The target is a permease from Actinomadura, possibly just one domain of it.

Target sequence: MTMRDMVEVRLGSAAPERSLRLFDYQQDDPYIGGFRVGISAEGLDAEFSIVTGQGDGLDEFVADLAADFRGWEGERLWRSLEDTLALAATWRSGGHVRLGWTARRYGRGWCGGPLWSVGVEFILEAGEQLAGLAADLEDFFRSGVPGGDGSA

Starting nanobody, numbered sequentially along the chain: DVQLVESGGGLVQAGGSLRLSCAASGFTSSDGYAYWGRQAPGKGREWVSGIDGDGSSTAYASSVKGRFTISRDNAKNTLYLQMNNLKPEDTALYYCVKHGKSYDPSTNTRTMGYYWGQGTQVTVSS

All structures and binding effects described here are predicted by computation, and none has been measured.

## Round 1: positions 33 and 113

We begin with two substitutions in the binder: Y to W at position 33, in CDR1, and G to I at position 113, in CDR3. The result ranks lower than the starting design, which remains our reference, the best design so far.

Originally, Y33 rests against the target's Y31, and G113 only grazes the target's R79. The variant cannot be placed reliably on the target, so we cannot tell which change is responsible.

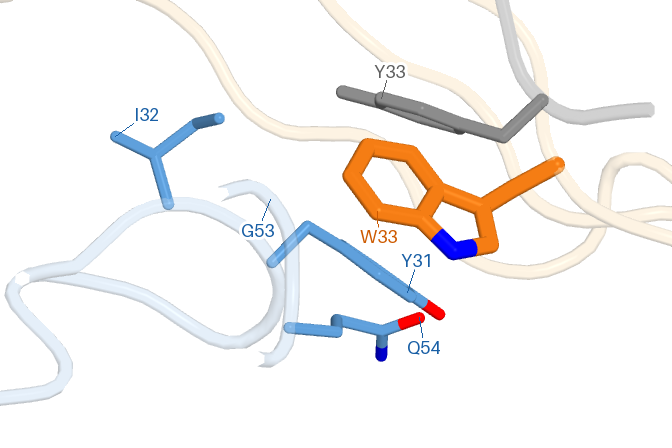
Y to W at binder position 33 near target Y31, I32, G53 and Q54, with the old side chain gray, the new one orange and the target's residues blue. Dashes in these pictures mark polar contacts in a single prediction; the text follows the consensus of the predictions, so the two can differ.

## Round 2: position 113

Next comes G to Y at position 113 alone, and it is predicted to be harmful. There is no trustworthy model of the complex to inspect. Glycine takes almost no room and allows unusual backbone shapes, so it may matter here even while making hardly any contact. We keep it.

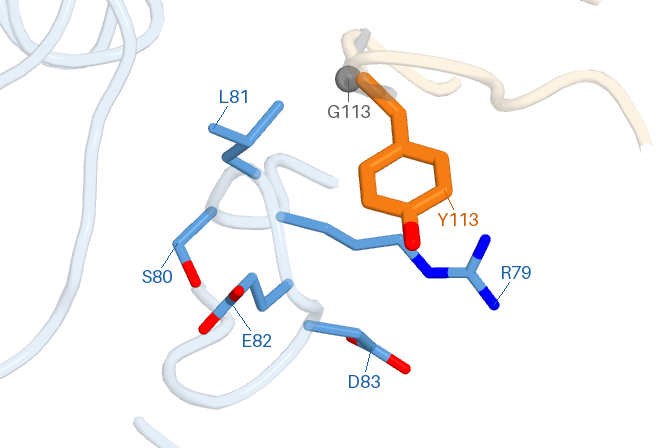
G to Y at binder position 113, with the target stretch from R79 to D83.

## Round 3: position 112

One step back along CDR3, we try M to Y at position 112. The modelled interface deteriorates.

Methionine nestles among the target's G57, E60, F61 and W78, while its backbone hydrogen-bonds to target L77 and R79. Tyrosine keeps those bonds and adds one to target D64, but of the packing partners only F61 is left. A flexible chain probably fills this hollow better than a rigid ring, and M112 stays.

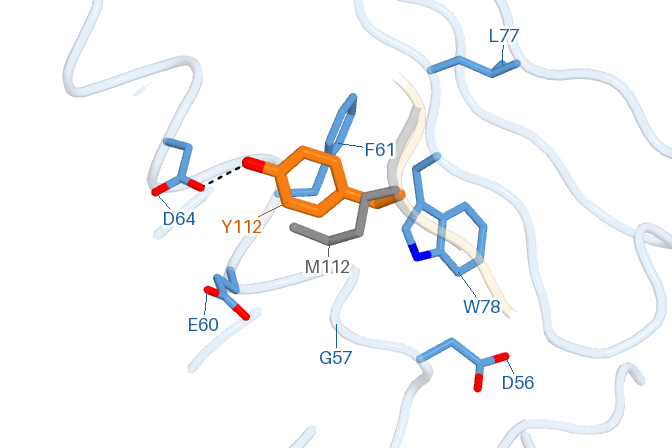
M to Y at binder position 112, among target G57, E60, F61, D64 and W78.

## Round 4: position 115

With Y to H at position 115, also in CDR3, the design ranks about level with the reference. Either ring merely brushes the target's R79, which may be why the swap matters so little. A salt bridge appears elsewhere, between binder K101 and target D64, without a clear benefit. The substitution is not carried forward.

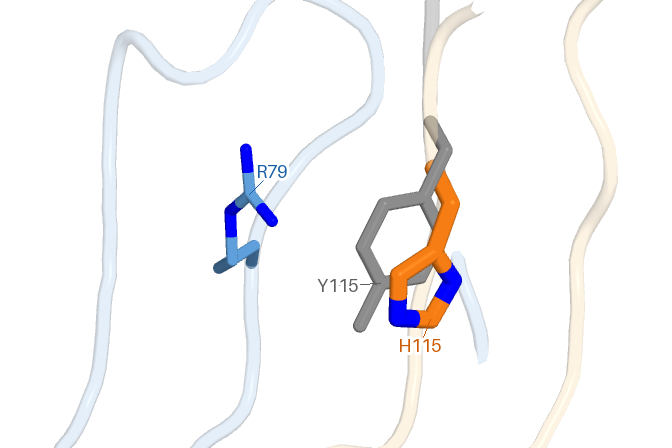
Y to H at binder position 115, beside target R79.

## Round 5: position 109

Now take T to R at position 109 in CDR3. This design ranks lower, and the reference stands.

Threonine lies against the target's E75 and L77. You might expect arginine to pair with that glutamate, but no dependable binding arrangement emerges. The binder residues on either side bond to the backbone of a target strand, and threonine, which favors extended backbones, may support that pairing better.

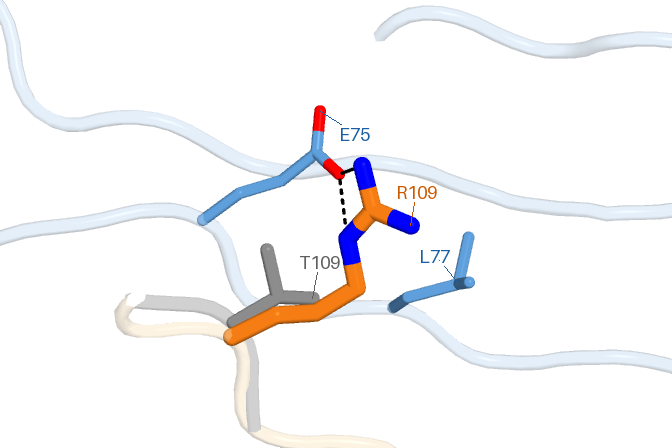
T to R at binder position 109, with target E75 and L77.

## Round 6: positions 99 and 108

Two CDR3 substitutions come together, H to Y at position 99 and N to I at position 108, and the pair is predicted to be harmless, with no real gain.

Position 99 trades a hydrogen bond to the backbone of target D56 for packing against that residue. Isoleucine keeps the asparagine's contact with target G74 and its backbone bond to E75, and also reaches E73. Meanwhile, binder M112 loses touch with target G57. Gains and losses may cancel, and neither change is kept.

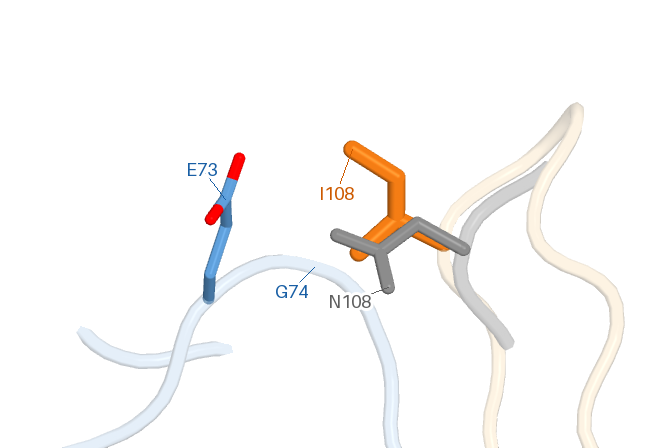
N to I at binder position 108, next to target E73 and G74.

## Round 7: position 33

Here Y to W at position 33 is made by itself. The design ranks far higher and becomes the reference.

Tryptophan leans on the target's Y31, as tyrosine did, and binder H99 now also packs against target D56. The larger ring plausibly covers this aromatic patch more fully, though the contacts change little for so large a gain. Looking back, we can now trace the loss in round 1 to the isoleucine at 113.

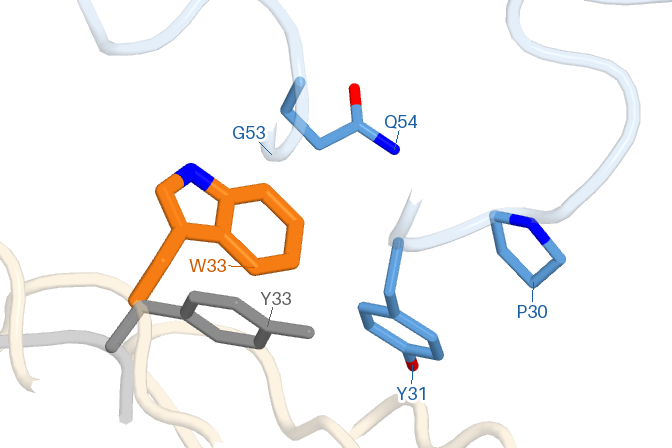
Y to W at binder position 33, with target P30, Y31, G53 and Q54.

## Round 8: position 113

With W33 in place, we repeat G to Y at position 113. The modelled interface deteriorates sharply. Where glycine sat lightly by the target's R79, tyrosine again leaves us without a credible complex. The improvement in CDR1 apparently cannot make up for bulk at this point in CDR3, so the reference is unchanged.

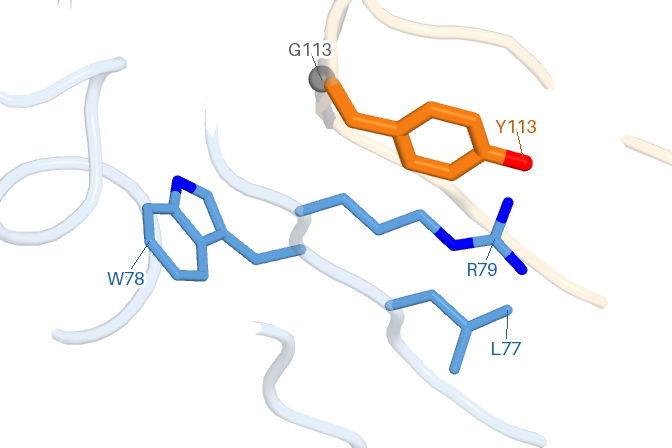
G to Y at binder position 113, near target L77, W78 and R79.

## Round 9: positions 99 and 111

This round combines H to Y at position 99 with T to W at position 111, both in CDR3. It ranks far lower and is set aside.

In the reference, H99 bonds to and presses against target D56, and T111 touches target L77. The variant's placement is too uncertain to read. Since Y99 was tolerated in round 6, suspicion falls on the bulky tryptophan, but that was a different background and W111 is not tested alone.

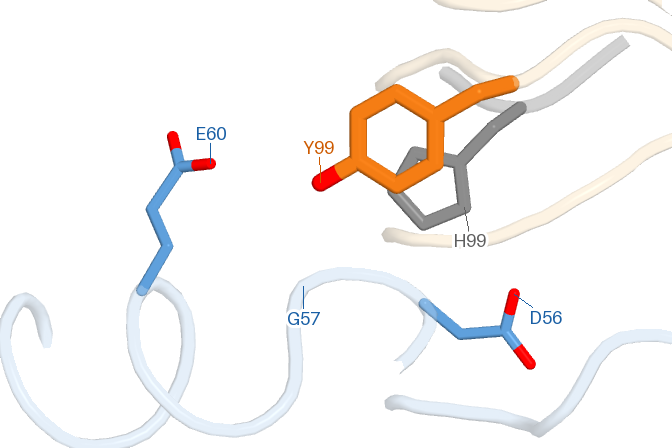
H to Y at binder position 99, with target D56, G57 and E60.

## Round 10: position 110

What about R to W at position 110 of the binder's CDR3? It is predicted to be very harmful, so arginine stays.

That arginine lies against the target's R76, and removing one of two neighboring positive charges sounds attractive. Tryptophan preserves the packing and the backbone bonds to target E75 and L77. Elsewhere, binder S57 gains a hydrogen bond to target Y31, while binder Y114 loses its backbone bond to target R79. The loop may have shifted, but these contacts do not explain the size of the drop.

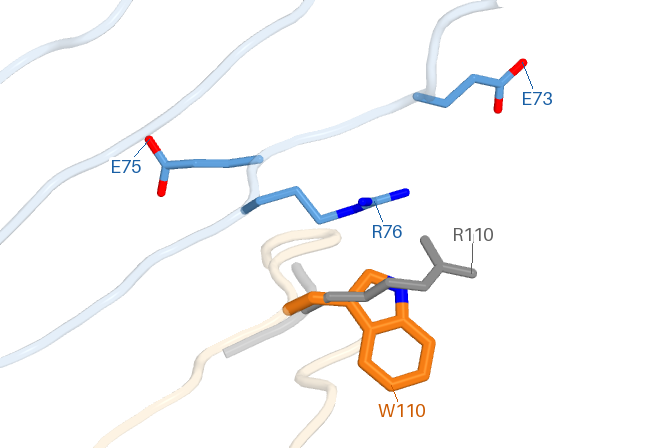
R to W at binder position 110, alongside target E73, E75 and R76.

## Round 11: positions 113 and 114

We now change two CDR3 neighbors, G to Y at position 113 and Y to E at position 114. The design ranks far below the reference, and both are dropped.

Y114 had been hydrogen-bonding to target G53, D56 and R79 and resting on D56 and L81. For the variant we have no reliable geometry. Glutamate near D56 could be repelled, but Y113 alone already causes a large loss.

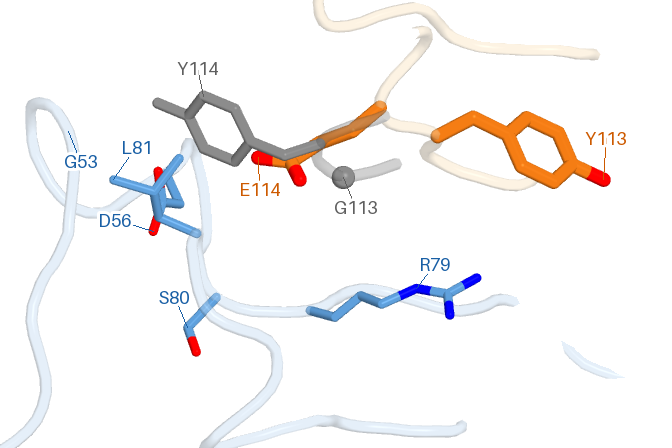
G to Y at binder position 113 and Y to E at 114, with target G53, D56, R79 and L81.

## Round 12: position 114

Staying here, we try Y to P at position 114. The modelled interface improves, and this design, carrying W33 and P114, is the new reference.

Proline gives up the tyrosine's contacts with target G53 and D56, but keeps the backbone bond to R79 and sits against S80 and L81. Binder W33 leaves target Y31 to pack against G53 and bond to its backbone, while binder W47 picks up Y31. Proline may stiffen the loop in a suitable shape, and its smaller size may make room for W33.

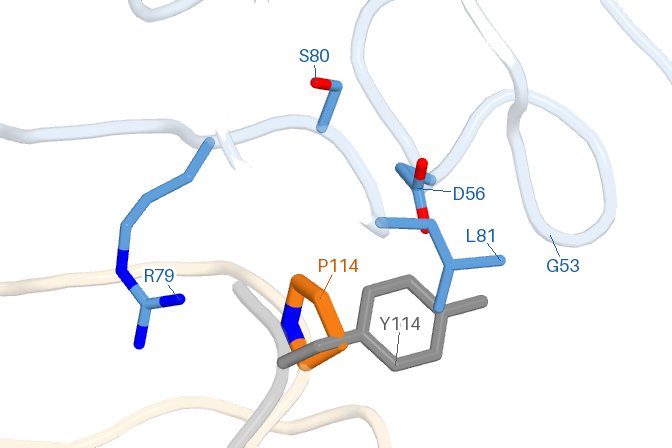
Y to P at binder position 114, among target G53, D56, R79, S80 and L81.

## Round 13: positions 32 and 113

G to Y at position 32, in CDR1, is paired with G to Y at position 113. Together they are predicted to be harmful, and the reference holds.

This time we can see the complex. Y32 packs against and hydrogen-bonds to target E60, where glycine had no lasting contact, and Y113 lies on target L77 and R79. However, binder M112 loses target W78, and binder I51 and D52 lose their backbone bonds to target Y31. The added bulk seems to make new contacts at the expense of existing ones.

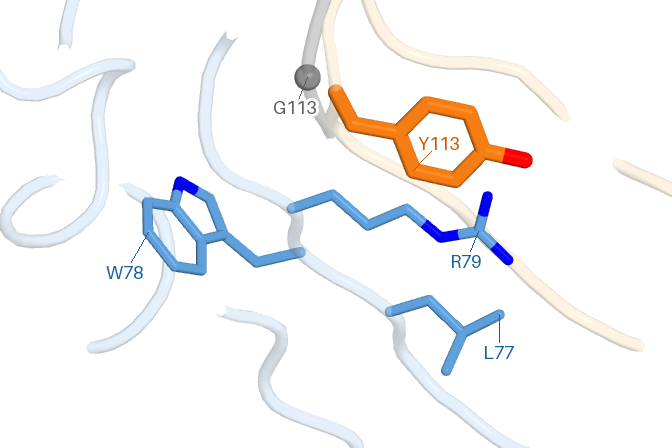
G to Y at binder position 113, shown with target L77, W78 and R79.

## Round 14: positions 108 and 113

Next, N to D at position 108 accompanies G to Y at position 113. The modelled interface deteriorates greatly, and we keep neither.

Aspartate retains the asparagine's contacts with target G74 and E75. Y113 spreads over target L77, W78 and R79, and binder T109 gains contact with L77, but binder P114 loses its backbone bond to R79. Tyrosine may be prying the loop away, and a negative charge near target E73 and E75 could add to the cost.

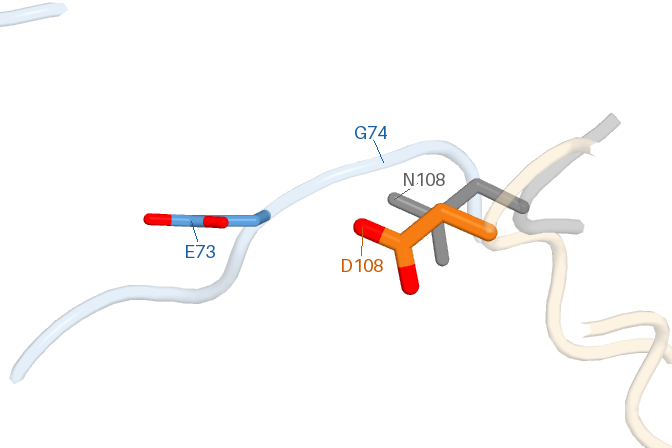
N to D at binder position 108, beside target E73 and G74.

## Round 15: positions 32 and 99

Now G to Y at position 32 comes with H to L at position 99. The pair is predicted to be helpful, and both enter the reference.

Y32 again bonds to and packs against target E60. Leucine cannot make the histidine's hydrogen bond to target D56, but still rests against it. Binder W33 regains target Y31 and binder P114 reaches D56, while binder I51 loses its bond to Y31 and M112 its contact with E60. A snugger fit around D56 may contribute, though we cannot divide the credit between the substitutions.

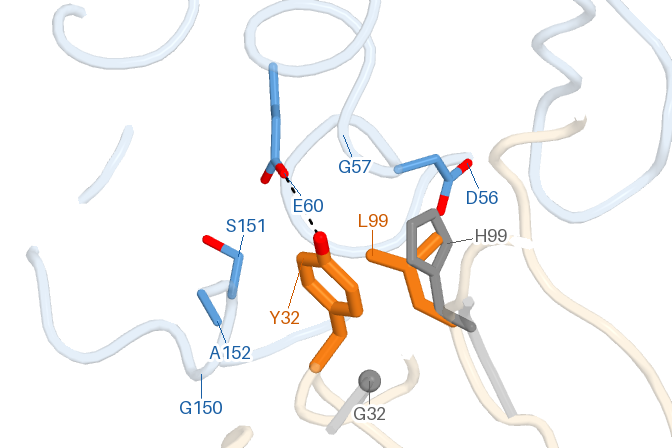
G to Y at binder position 32 and H to L at 99, with target D56, G57 and E60.

## Round 16: positions 109 and 114

Within CDR3, we make T to W at position 109 and P to S at position 114. The variant ranks far lower and is discarded.

In the reference, T109 touches target E75, and P114 fits against target D56, S80 and L81. No convincing complex is obtained after the change. Crowding at 109 and a looser backbone at 114 are both plausible causes.

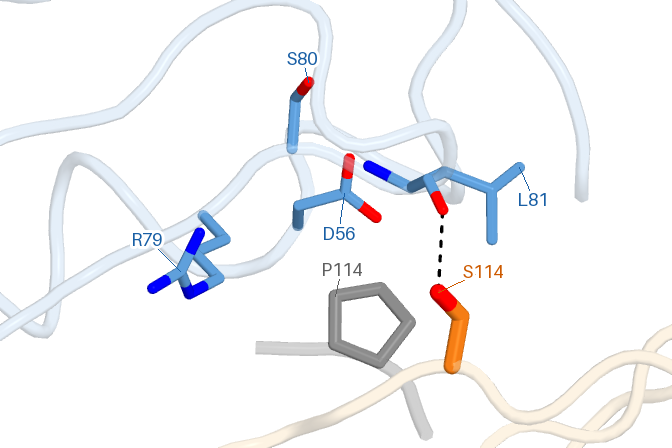
P to S at binder position 114, near target D56, R79, S80 and L81.

## The resulting design

The best design overall comes from round 15. It carries Y32, W33, L99 and P114, ranks far higher than the start, and has a confidently predicted interface.

Its sequence: DVQLVESGGGLVQAGGSLRLSCAASGFTSSDYWAYWGRQAPGKGREWVSGIDGDGSSTAYASSVKGRFTISRDNAKNTLYLQMNNLKPEDTALYYCVKLGKSYDPSTNTRTMGPYWGQGTQVTVSS

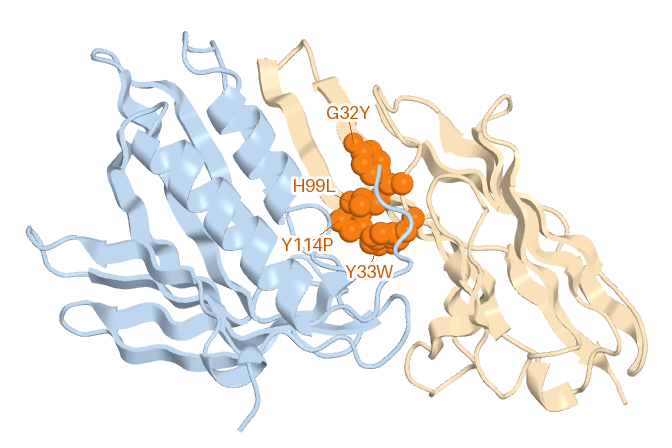
The whole final complex, with the target pale blue, the binder pale orange and the side chains that differ from the start as orange spheres.

So what does this target want? The predictions favor a CDR3 that runs along the target strand from E75 to R79, held by backbone hydrogen bonds from binder positions 108, 110, 112 and 114. Within that stretch they favor threonine at 109, arginine at 110 despite the nearby like charge, flexible, hydrophobic methionine at 112, glycine at 113 and compact, rigid proline at 114.

Around it, they favor a large aromatic at binder position 33, where tryptophan meets target Y31, G53 and Q54 and gives the largest predicted gain. Tyrosine at 32 and leucine at 99 are favored as a pair, facing target E60 and D56. The model also has binder K101 forming salt bridges with target E60 and D64, binder W47 on target Y31 and I32, and binder W116 on target L81, although no round tests these positions.

What the predictions disfavor most consistently is bulk at binder position 113: every design with tyrosine or isoleucine there ranks lower. So does every design with a larger side chain at 109 through 112, though some carry a second substitution. Along this strand, the predictions favor preserving the backbone pairing and existing fit over adding side-chain contacts.